The target is the intracellular proteinase inhibitor BsuPI domain-containing protein from Tumebacillus.

Target sequence: MLIVRTDKPVYHRDEIVRIQLSWTNDSEVPQEVTFASAQRFDVAVERVGQVVWQWSAGKFFAQVLSTLVIQPGDSRVFKVEWDQRGFDHQLVPLGSYAIRAWIKGTSDRGGTKIELL

Starting binder sequence: GRKLTNEEKADILQNLEIPAPVFREMAEAIKKKKNGLLTLSEMIDIAKRHGEDTSKLDILASSDGELEFGNPRQQ

This is the structural model for those sequences.
């Protein structure tokens, strides 16, 4: 189960949007996931169904297999910051944004919504 | 030091921040690579030319100097 939360539901221009992903094993057995590279997760910010920013776009990932094991009831937490700029490094328009996140190579997805004023 | 696990290597890289000018040079260098991957040595050289702190990359190099890196959007 992947839960996406932000530090606030509403932001003014120039504020950092702090995003937290909580990936919880809500089953009764250990969950083991092997990733195709060092990338474990991704985050996309969308406006009107269009991705305006994606966390992995500014990252390099090592070509190594990696494995996470999450025991029953435990979580892994990932923290991401977004400066309200799109792929062109310009501030995005004000309005409503969807934040979507996923764990690479799995069907685990989560999301939330924020407003930029 | 000791050899890092693949999980420890991934943790270091998930927390690596790359300034935009450095990222742009690395992305341009990848375009010239036939396999689409940048070696760790190339990443360190680029970061040093920009005056960046390479301590996290140096840790990786001491553990596994043959690592290669890709960007999902540059593939």
């Amino acid at each position: 189960m992947l839960i996406v939360r932000t530090d606030k539901p509403v932001y003014h221009r120039d504020e950092i949007v702090r995003i937290q992903l909580s990936w919880t094993n809500d089953s009764e057995v250990p969950q083991e996931v092997t990733f195709a590279s060092a990338q474990r997760f991704d985050v996309a910010v969308e406006r009107v169904g269009q991705v305006v920013w994606q966390w992995s776009a500014g990252k390099f990932f090592a070509q190594v297999l990696s494995t996470l094991v999450i025991q029953p009831g435990d979580s892994r937490v990932f923290k991401v910051e977004w400066d309200q700029r799109g792929f062109d490094h310009q501030l995005v328009p004000l309005g409503s944004y969807a934040i979507r996140a996923w764990i690479k190579g799995t069907s685990d997805r989560g999301g939330t919504k924020i407003e930029l004023l | 030091g000791r050899k890092l696990t693949n999980e420890e290597k991934a943790d270091i890289l998930q927390n690596l921040e790359i300034p935009a000018p450095v990222f742009r040079e690395m992305a341009e260098a990848i375009k010239k690579k036939k396999n689409g991957l940048l070696t760790l040595s190339e990443m360190i050289d680029i970061a040093k030319r920009h005056g960046e702190d390479t301590s996290k990359l140096d840790i990786l190099a001491s553990s596994d100097g043959e690592l290669e890196f890709g960007n999902p959007r540059q593939q």

All structures and binding effects described here are predicted by computer, and none has been measured.

The first variant, built from the starting binder, carries Gly70Ser and Asn71Ile. In a binder loop, Gly70 pairs backbone to backbone with target Phe61, while Asn71 rests on target Phe60 and hydrogen-bonds to the backbone of target Ser56, Ala57 and Lys59. The variant is predicted to be much the weaker binder, and the starting design remains the parent. No reliable bound arrangement emerges. Isoleucine, which branches near the backbone, may fit poorly, but either mutation could be responsible.

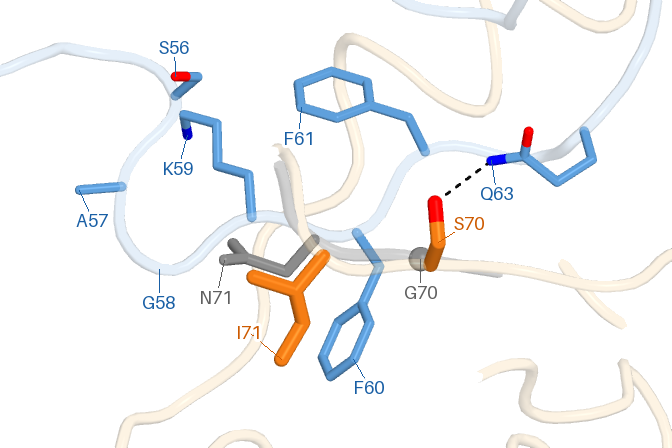
Gly70Ser and Asn71Ile beside target Ser56 through Phe61 and Gln63, with old side chains gray, new ones orange and target residues blue. The close-ups each come from a single predicted structure, whose polar contacts are dashed; the text counts only contacts that most of the models share.

Lys34Pro changes a loop residue with no lasting target contact. The binder is expected to bind as before, so the parent stays. Proline makes no steady contact either, and the loop seems to tolerate its stiffness.

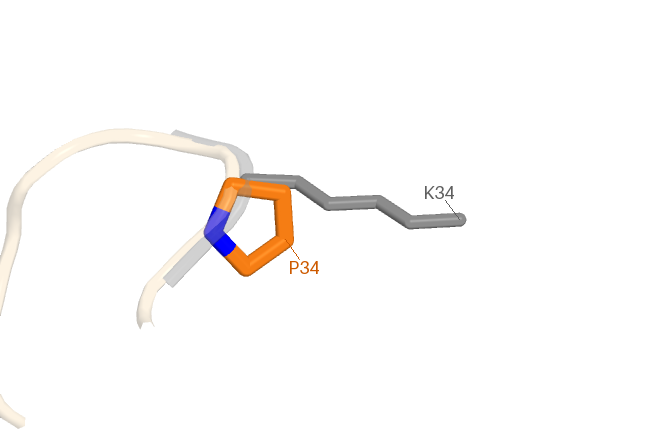
Lys34Pro, with no target residue near enough to draw.

Binder Gly65 also lies in a loop without a steady partner on the target. Upon Gly65Pro, the complex is predicted to form about as readily, and the mutation is dropped. Proline finds no partner, and a new contact between binder Gln14 and target Trp55 brings no evident benefit.

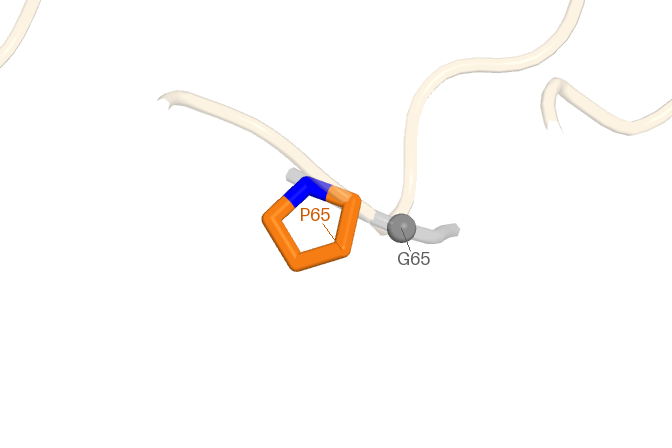
Gly65Pro, with no target residue close enough to appear.

Met26Tyr and Gly70Ser alter a second-helix residue lying against target Phe60 and the glycine paired with target Phe61. Relative to the parent, they raise predicted affinity, and this variant becomes the parent. Tyr26 still meets target Phe60, though binder Ile18 no longer does. Ser70 keeps the backbone pairing and adds a hydrogen bond to target Gln63, while binder Gln14 gains one to target Arg40. Aromatic packing or the added bonds could explain the gain. Serine's acceptability here points to Ile71 as the earlier problem.

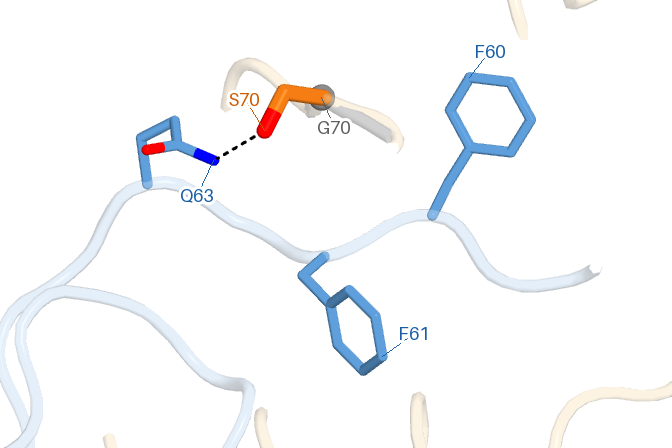
Gly70Ser beside target Phe60, Phe61 and Gln63.

The next variant carries Asp11Asn and Leu16Gly. Asp11, in the first helix, forms a salt bridge with target Arg40, and loop residue Leu16 grazes target Lys59. Modelled binding is neither stronger nor weaker, so the parent stands. Asn11 hardly reaches target Arg40 and the first helix sheds other contacts, but the Gly16 backbone bonds to target Lys59, and binder Ile18 and Leu38 settle against target Phe60. Gains and losses may cancel.

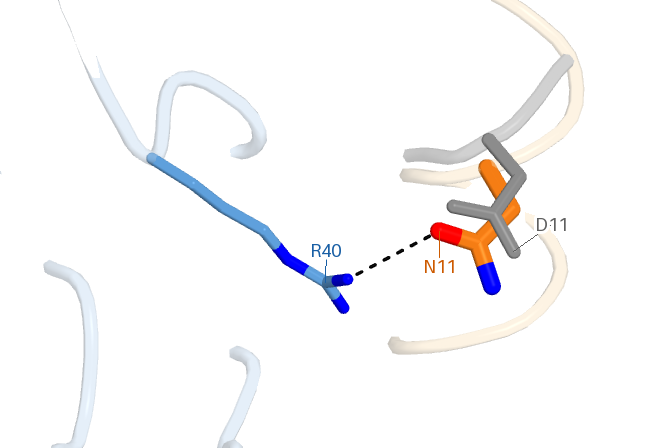
Asp11Asn beside target Arg40.

Asn6Glu comes with Pro72Ser. First-helix Asn6 lies along target Val64, Leu65 and Ser66, bonding to that leucine's backbone, while loop residue Pro72 touches target Phe61. The binder is now predicted to bind less readily, and both mutations are discarded. Its placement becomes uncertain, so contacts cannot tell us which change is costly.

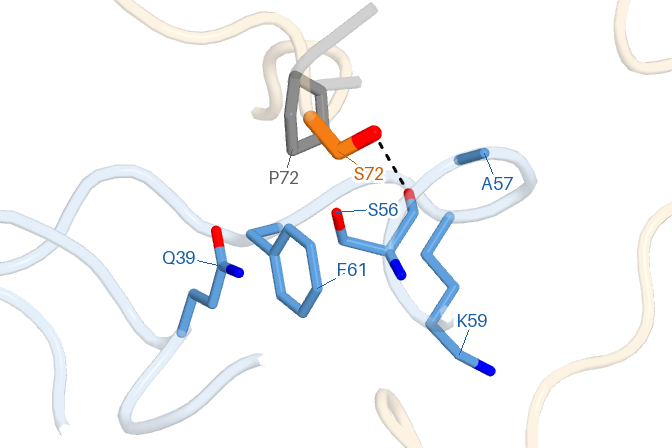
Pro72Ser near target Gln39, Ser56, Ala57, Lys59 and Phe61.

Leu16Glu and Asn71Ile replace the leucine brushing target Lys59 and the asparagine that touches target Phe60 and bonds to the nearby backbone. With these mutations, the complex is computed to form less readily, and the parent is retained. No convincing bound structure results. Ile71 has now appeared in two setbacks, which adds to the suspicion without clearing Glu16.

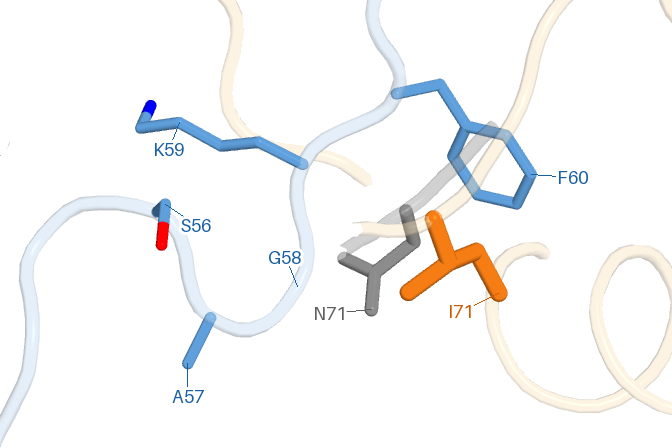
Asn71Ile beside target Ser56 through Phe60.

Leu13Asn changes a first-helix residue touching target Ala62, and Ser70Lys changes the serine bonded to target Phe61 and Gln63. Against the parent, the pair raises predicted affinity greatly, and both are carried forward. Asn13 nestles against target Ala38 and Phe61 and hydrogen-bonds to the backbone of target Phe60 and Ala62. Lys70 keeps the backbone pairing and lies against target Gln63. An amide can satisfy exposed backbone groups as leucine cannot, a plausible source of the gain, although the two mutations are not separated here.

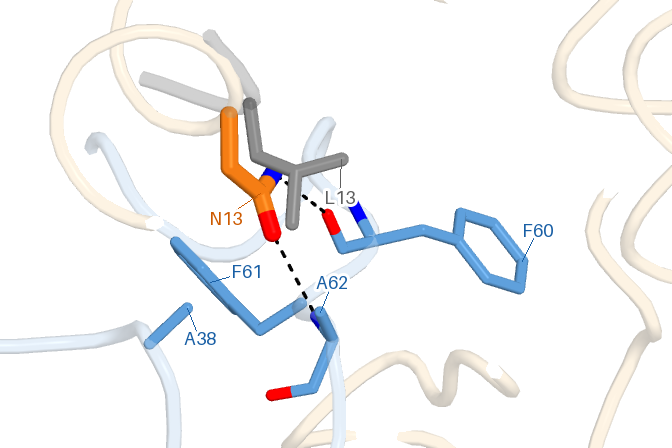
Leu13Asn among target Ala38, Phe60, Phe61 and Ala62.

The Pro72Ala variant, built from this new parent, removes the ring touching target Phe61. It is predicted to be neither stronger nor weaker and is set aside. Ala72 touches target Ser56 instead, and binder Asn71 loses its bonds to target Ala57 and Lys59. Neither the ring nor those bonds appear essential.

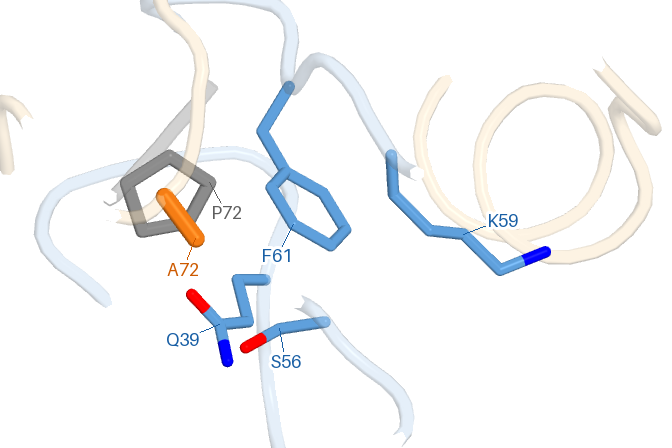
Pro72Ala near target Gln39, Ser56, Lys59 and Phe61.

Leu38Phe and Phe69Asn both fall in loops, where Leu38 touches target Phe60 and Phe69 spans target Phe60, Phe61 and Ala62. The binder is now expected to bind far less readily, so the parent stays. The variant cannot be placed with confidence. Asparagine probably removes useful nonpolar cover, though the bulkier Phe38 could also crowd the site.

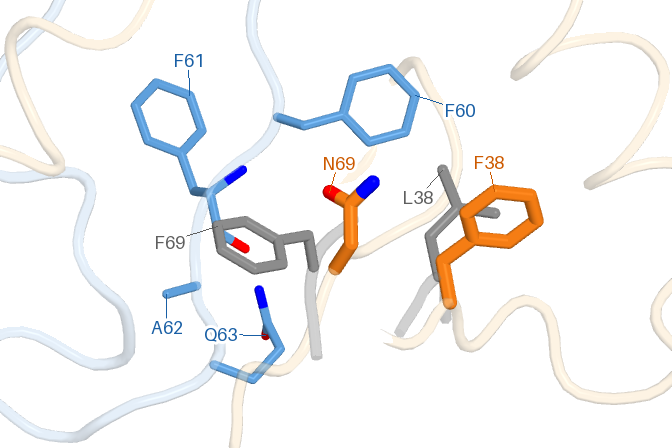
Leu38Phe and Phe69Asn, laid onto the parent's pose, beside target Phe60 through Gln63.

Asn71Met replaces the side chain that touches target Phe60 and bonds to the backbone of target Ser56, Ala57 and Lys59. Upon this mutation, the modelled complex forms about as readily, and asparagine is kept. Met71 loses the bonds but preserves the packing, and binder Ile30 also reaches target Phe60. Lost hydrogen bonds alone therefore seem unlikely to explain the Ile71 variants; flexible methionine may fit where branched isoleucine does not.

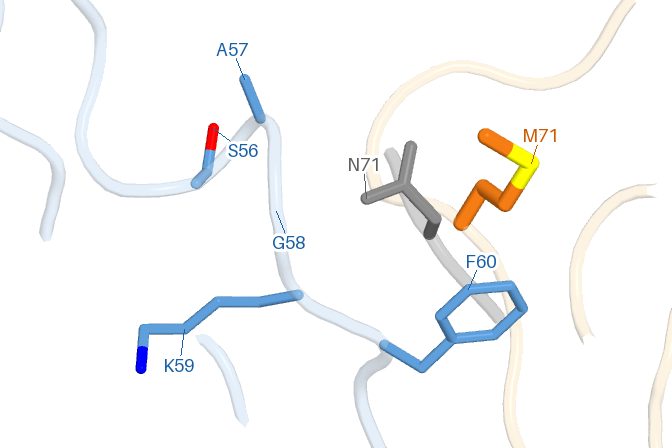
Asn71Met beside target Ser56 through Phe60.

Ile46Leu alters a third-helix residue with no steady target contact, while Lys70Ser replaces the lysine paired with target Phe61 and touching target Gln63. Together they keep predicted affinity near the parent's level, and neither is adopted. Leu46 stays out of contact, and Ser70 keeps the pairing and regains its bond to target Gln63. Since lysine seems dispensable, Asn13 probably supplied most of the earlier large gain.

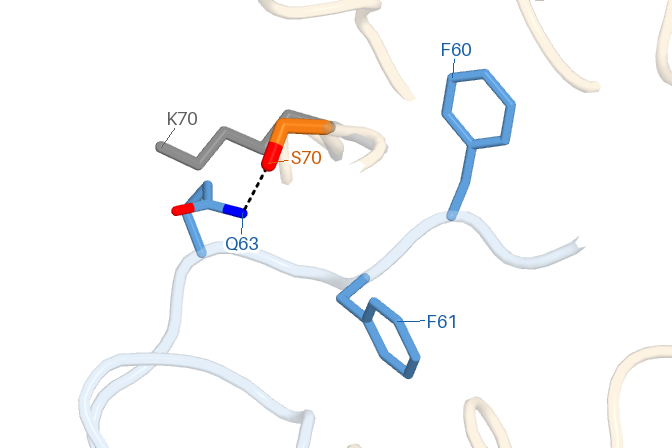
Lys70Ser beside target Phe60, Phe61 and Gln63.

Another variant combines Asn13Asp with Leu16Lys. Asn13 bonds to the backbone of target Phe60 and Ala62, and the Leu16 backbone bonds to target Lys59. This is predicted to be a far weaker binder and is discarded. Without a dependable structure, we can only infer why: aspartate's side chain cannot donate hydrogen bonds to backbone carbonyls, and Lys16 may repel target Lys59.

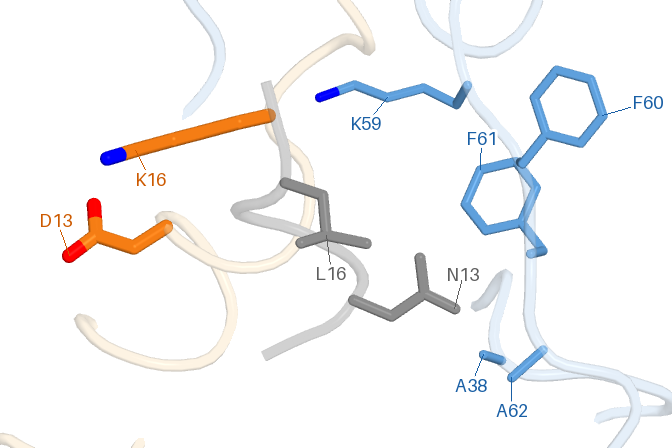
Asn13Asp and Leu16Lys, laid onto the parent's pose, near target Ala38 and Lys59 through Ala62.

Ala10Arg changes a first-helix residue sitting against target Ala38 and Arg40. The binder is now computed to bind far less readily, so alanine stays. No well-defined complex is found. Arginine is probably too large for this space, and it brings positive charge next to target Arg40.

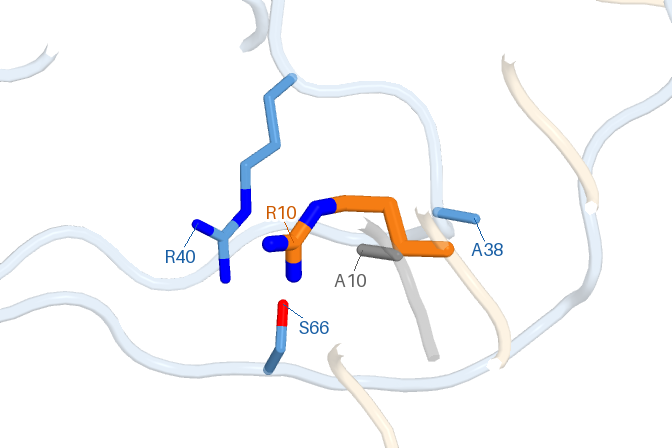
Ala10Arg near target Ala38, Arg40 and Ser66.

Asn6Tyr replaces the asparagine that lies along target Val64 through Ser66 and bonds to the backbone of target Leu65. Upon this mutation, the complex is predicted to form more readily, and the variant becomes the parent. Tyr6 reaches target Phe35, Ser37, Ala38, Arg40, Val64 and Ser66 and bonds to the backbone of target Ser37. Binder Glu7 gains a salt bridge with target Arg40 and contact with target Arg76. The ring likely fills space between target segments that asparagine leaves open.

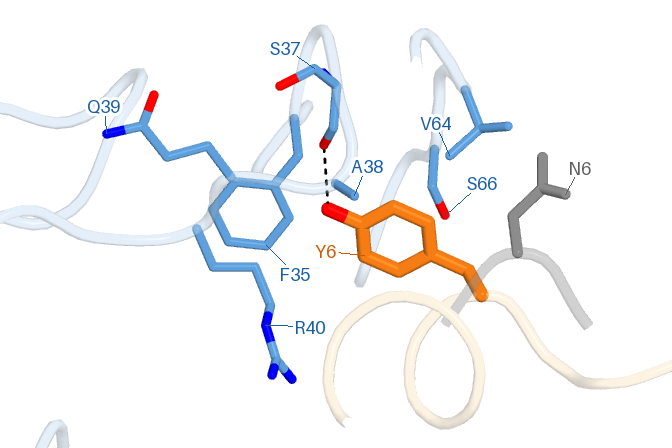
Asn6Tyr among target Phe35, Ser37 through Arg40, Val64 and Ser66.

Asp11Glu lengthens a salt-bridge partner of target Arg40, and Leu37Tyr enlarges a loop residue touching target Gln63. With the parent as baseline, they lower predicted affinity and are dropped. Both new residues keep those contacts, but binder Glu7 loses its bridge to target Arg40 and its packing against target Leu68 and Arg76. The cost may thus be indirect, perhaps because the longer Glu11 disturbs its neighbor.

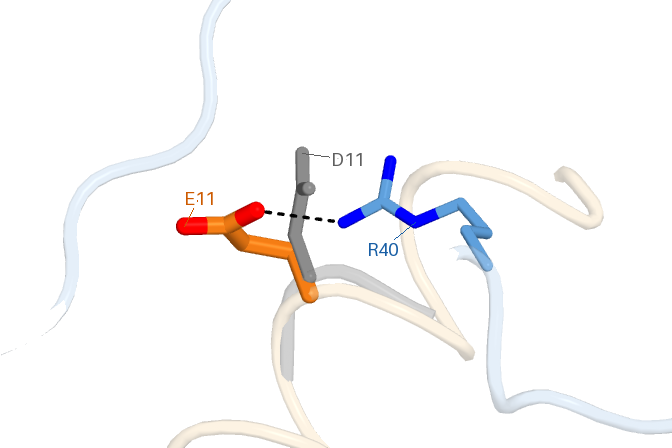
Asp11Glu beside target Arg40.

The Phe23His and Phe69Val variant changes two rings that meet target Phe60. Second-helix Phe23 also covers target Ala57 and Gly58, and Phe69 covers target Phe61 and Ala62. It is modelled as much the weaker binder, and the parent stands. No trustworthy binding mode remains. Polar histidine and smaller valine probably erode the nonpolar enclosure of target Phe60, though their shares are unknown.

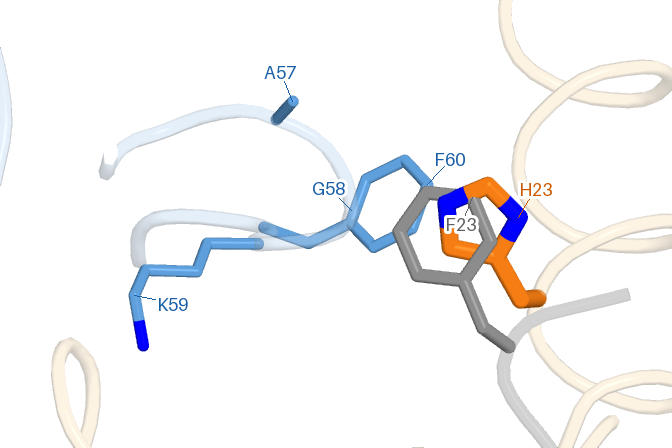
Phe23His beside target Ala57 through Phe60.

The best design overall carries Asn6Tyr, Leu13Asn, Met26Tyr and Gly70Lys. It is predicted to bind far better than the starting design, with a confidently modelled interface.

Final binder sequence: GRKLTYEEKADINQNLEIPAPVFREYAEAIKKKKNGLLTLSEMIDIAKRHGEDTSKLDILASSDGELEFKNPRQQ

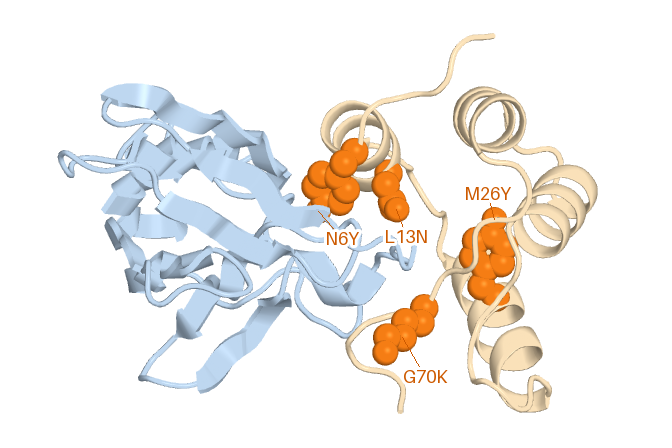
The final complex, with the target pale blue, the binder pale orange and side chains that differ from the start as orange spheres.

The predictions favor a binder that surrounds target Phe60 with nonpolar side chains and hydrogen-bonds to the backbone of the same loop. Binder Ile18, Phe23, Tyr26 and Phe69 provide the enclosure, a neutral amide at position 13 bonds to target Phe60 and Ala62, and the backbone at positions 68 and 70 pairs with target Gln63 and Phe61. Serine and lysine both serve at position 70. Near target Ala38 and Arg40, the predictions favor tyrosine at binder position 6 and a small residue at 10, with Glu7 and Asp11 supplying salt bridges, although the latter's appears replaceable.

The predictions argue most directly against arginine at binder position 10. On the less certain evidence of paired mutations, they also discourage giving up Phe23 or Phe69, placing acids at 6 or 13, using isoleucine at 71, and combining Glu11 with Tyr37.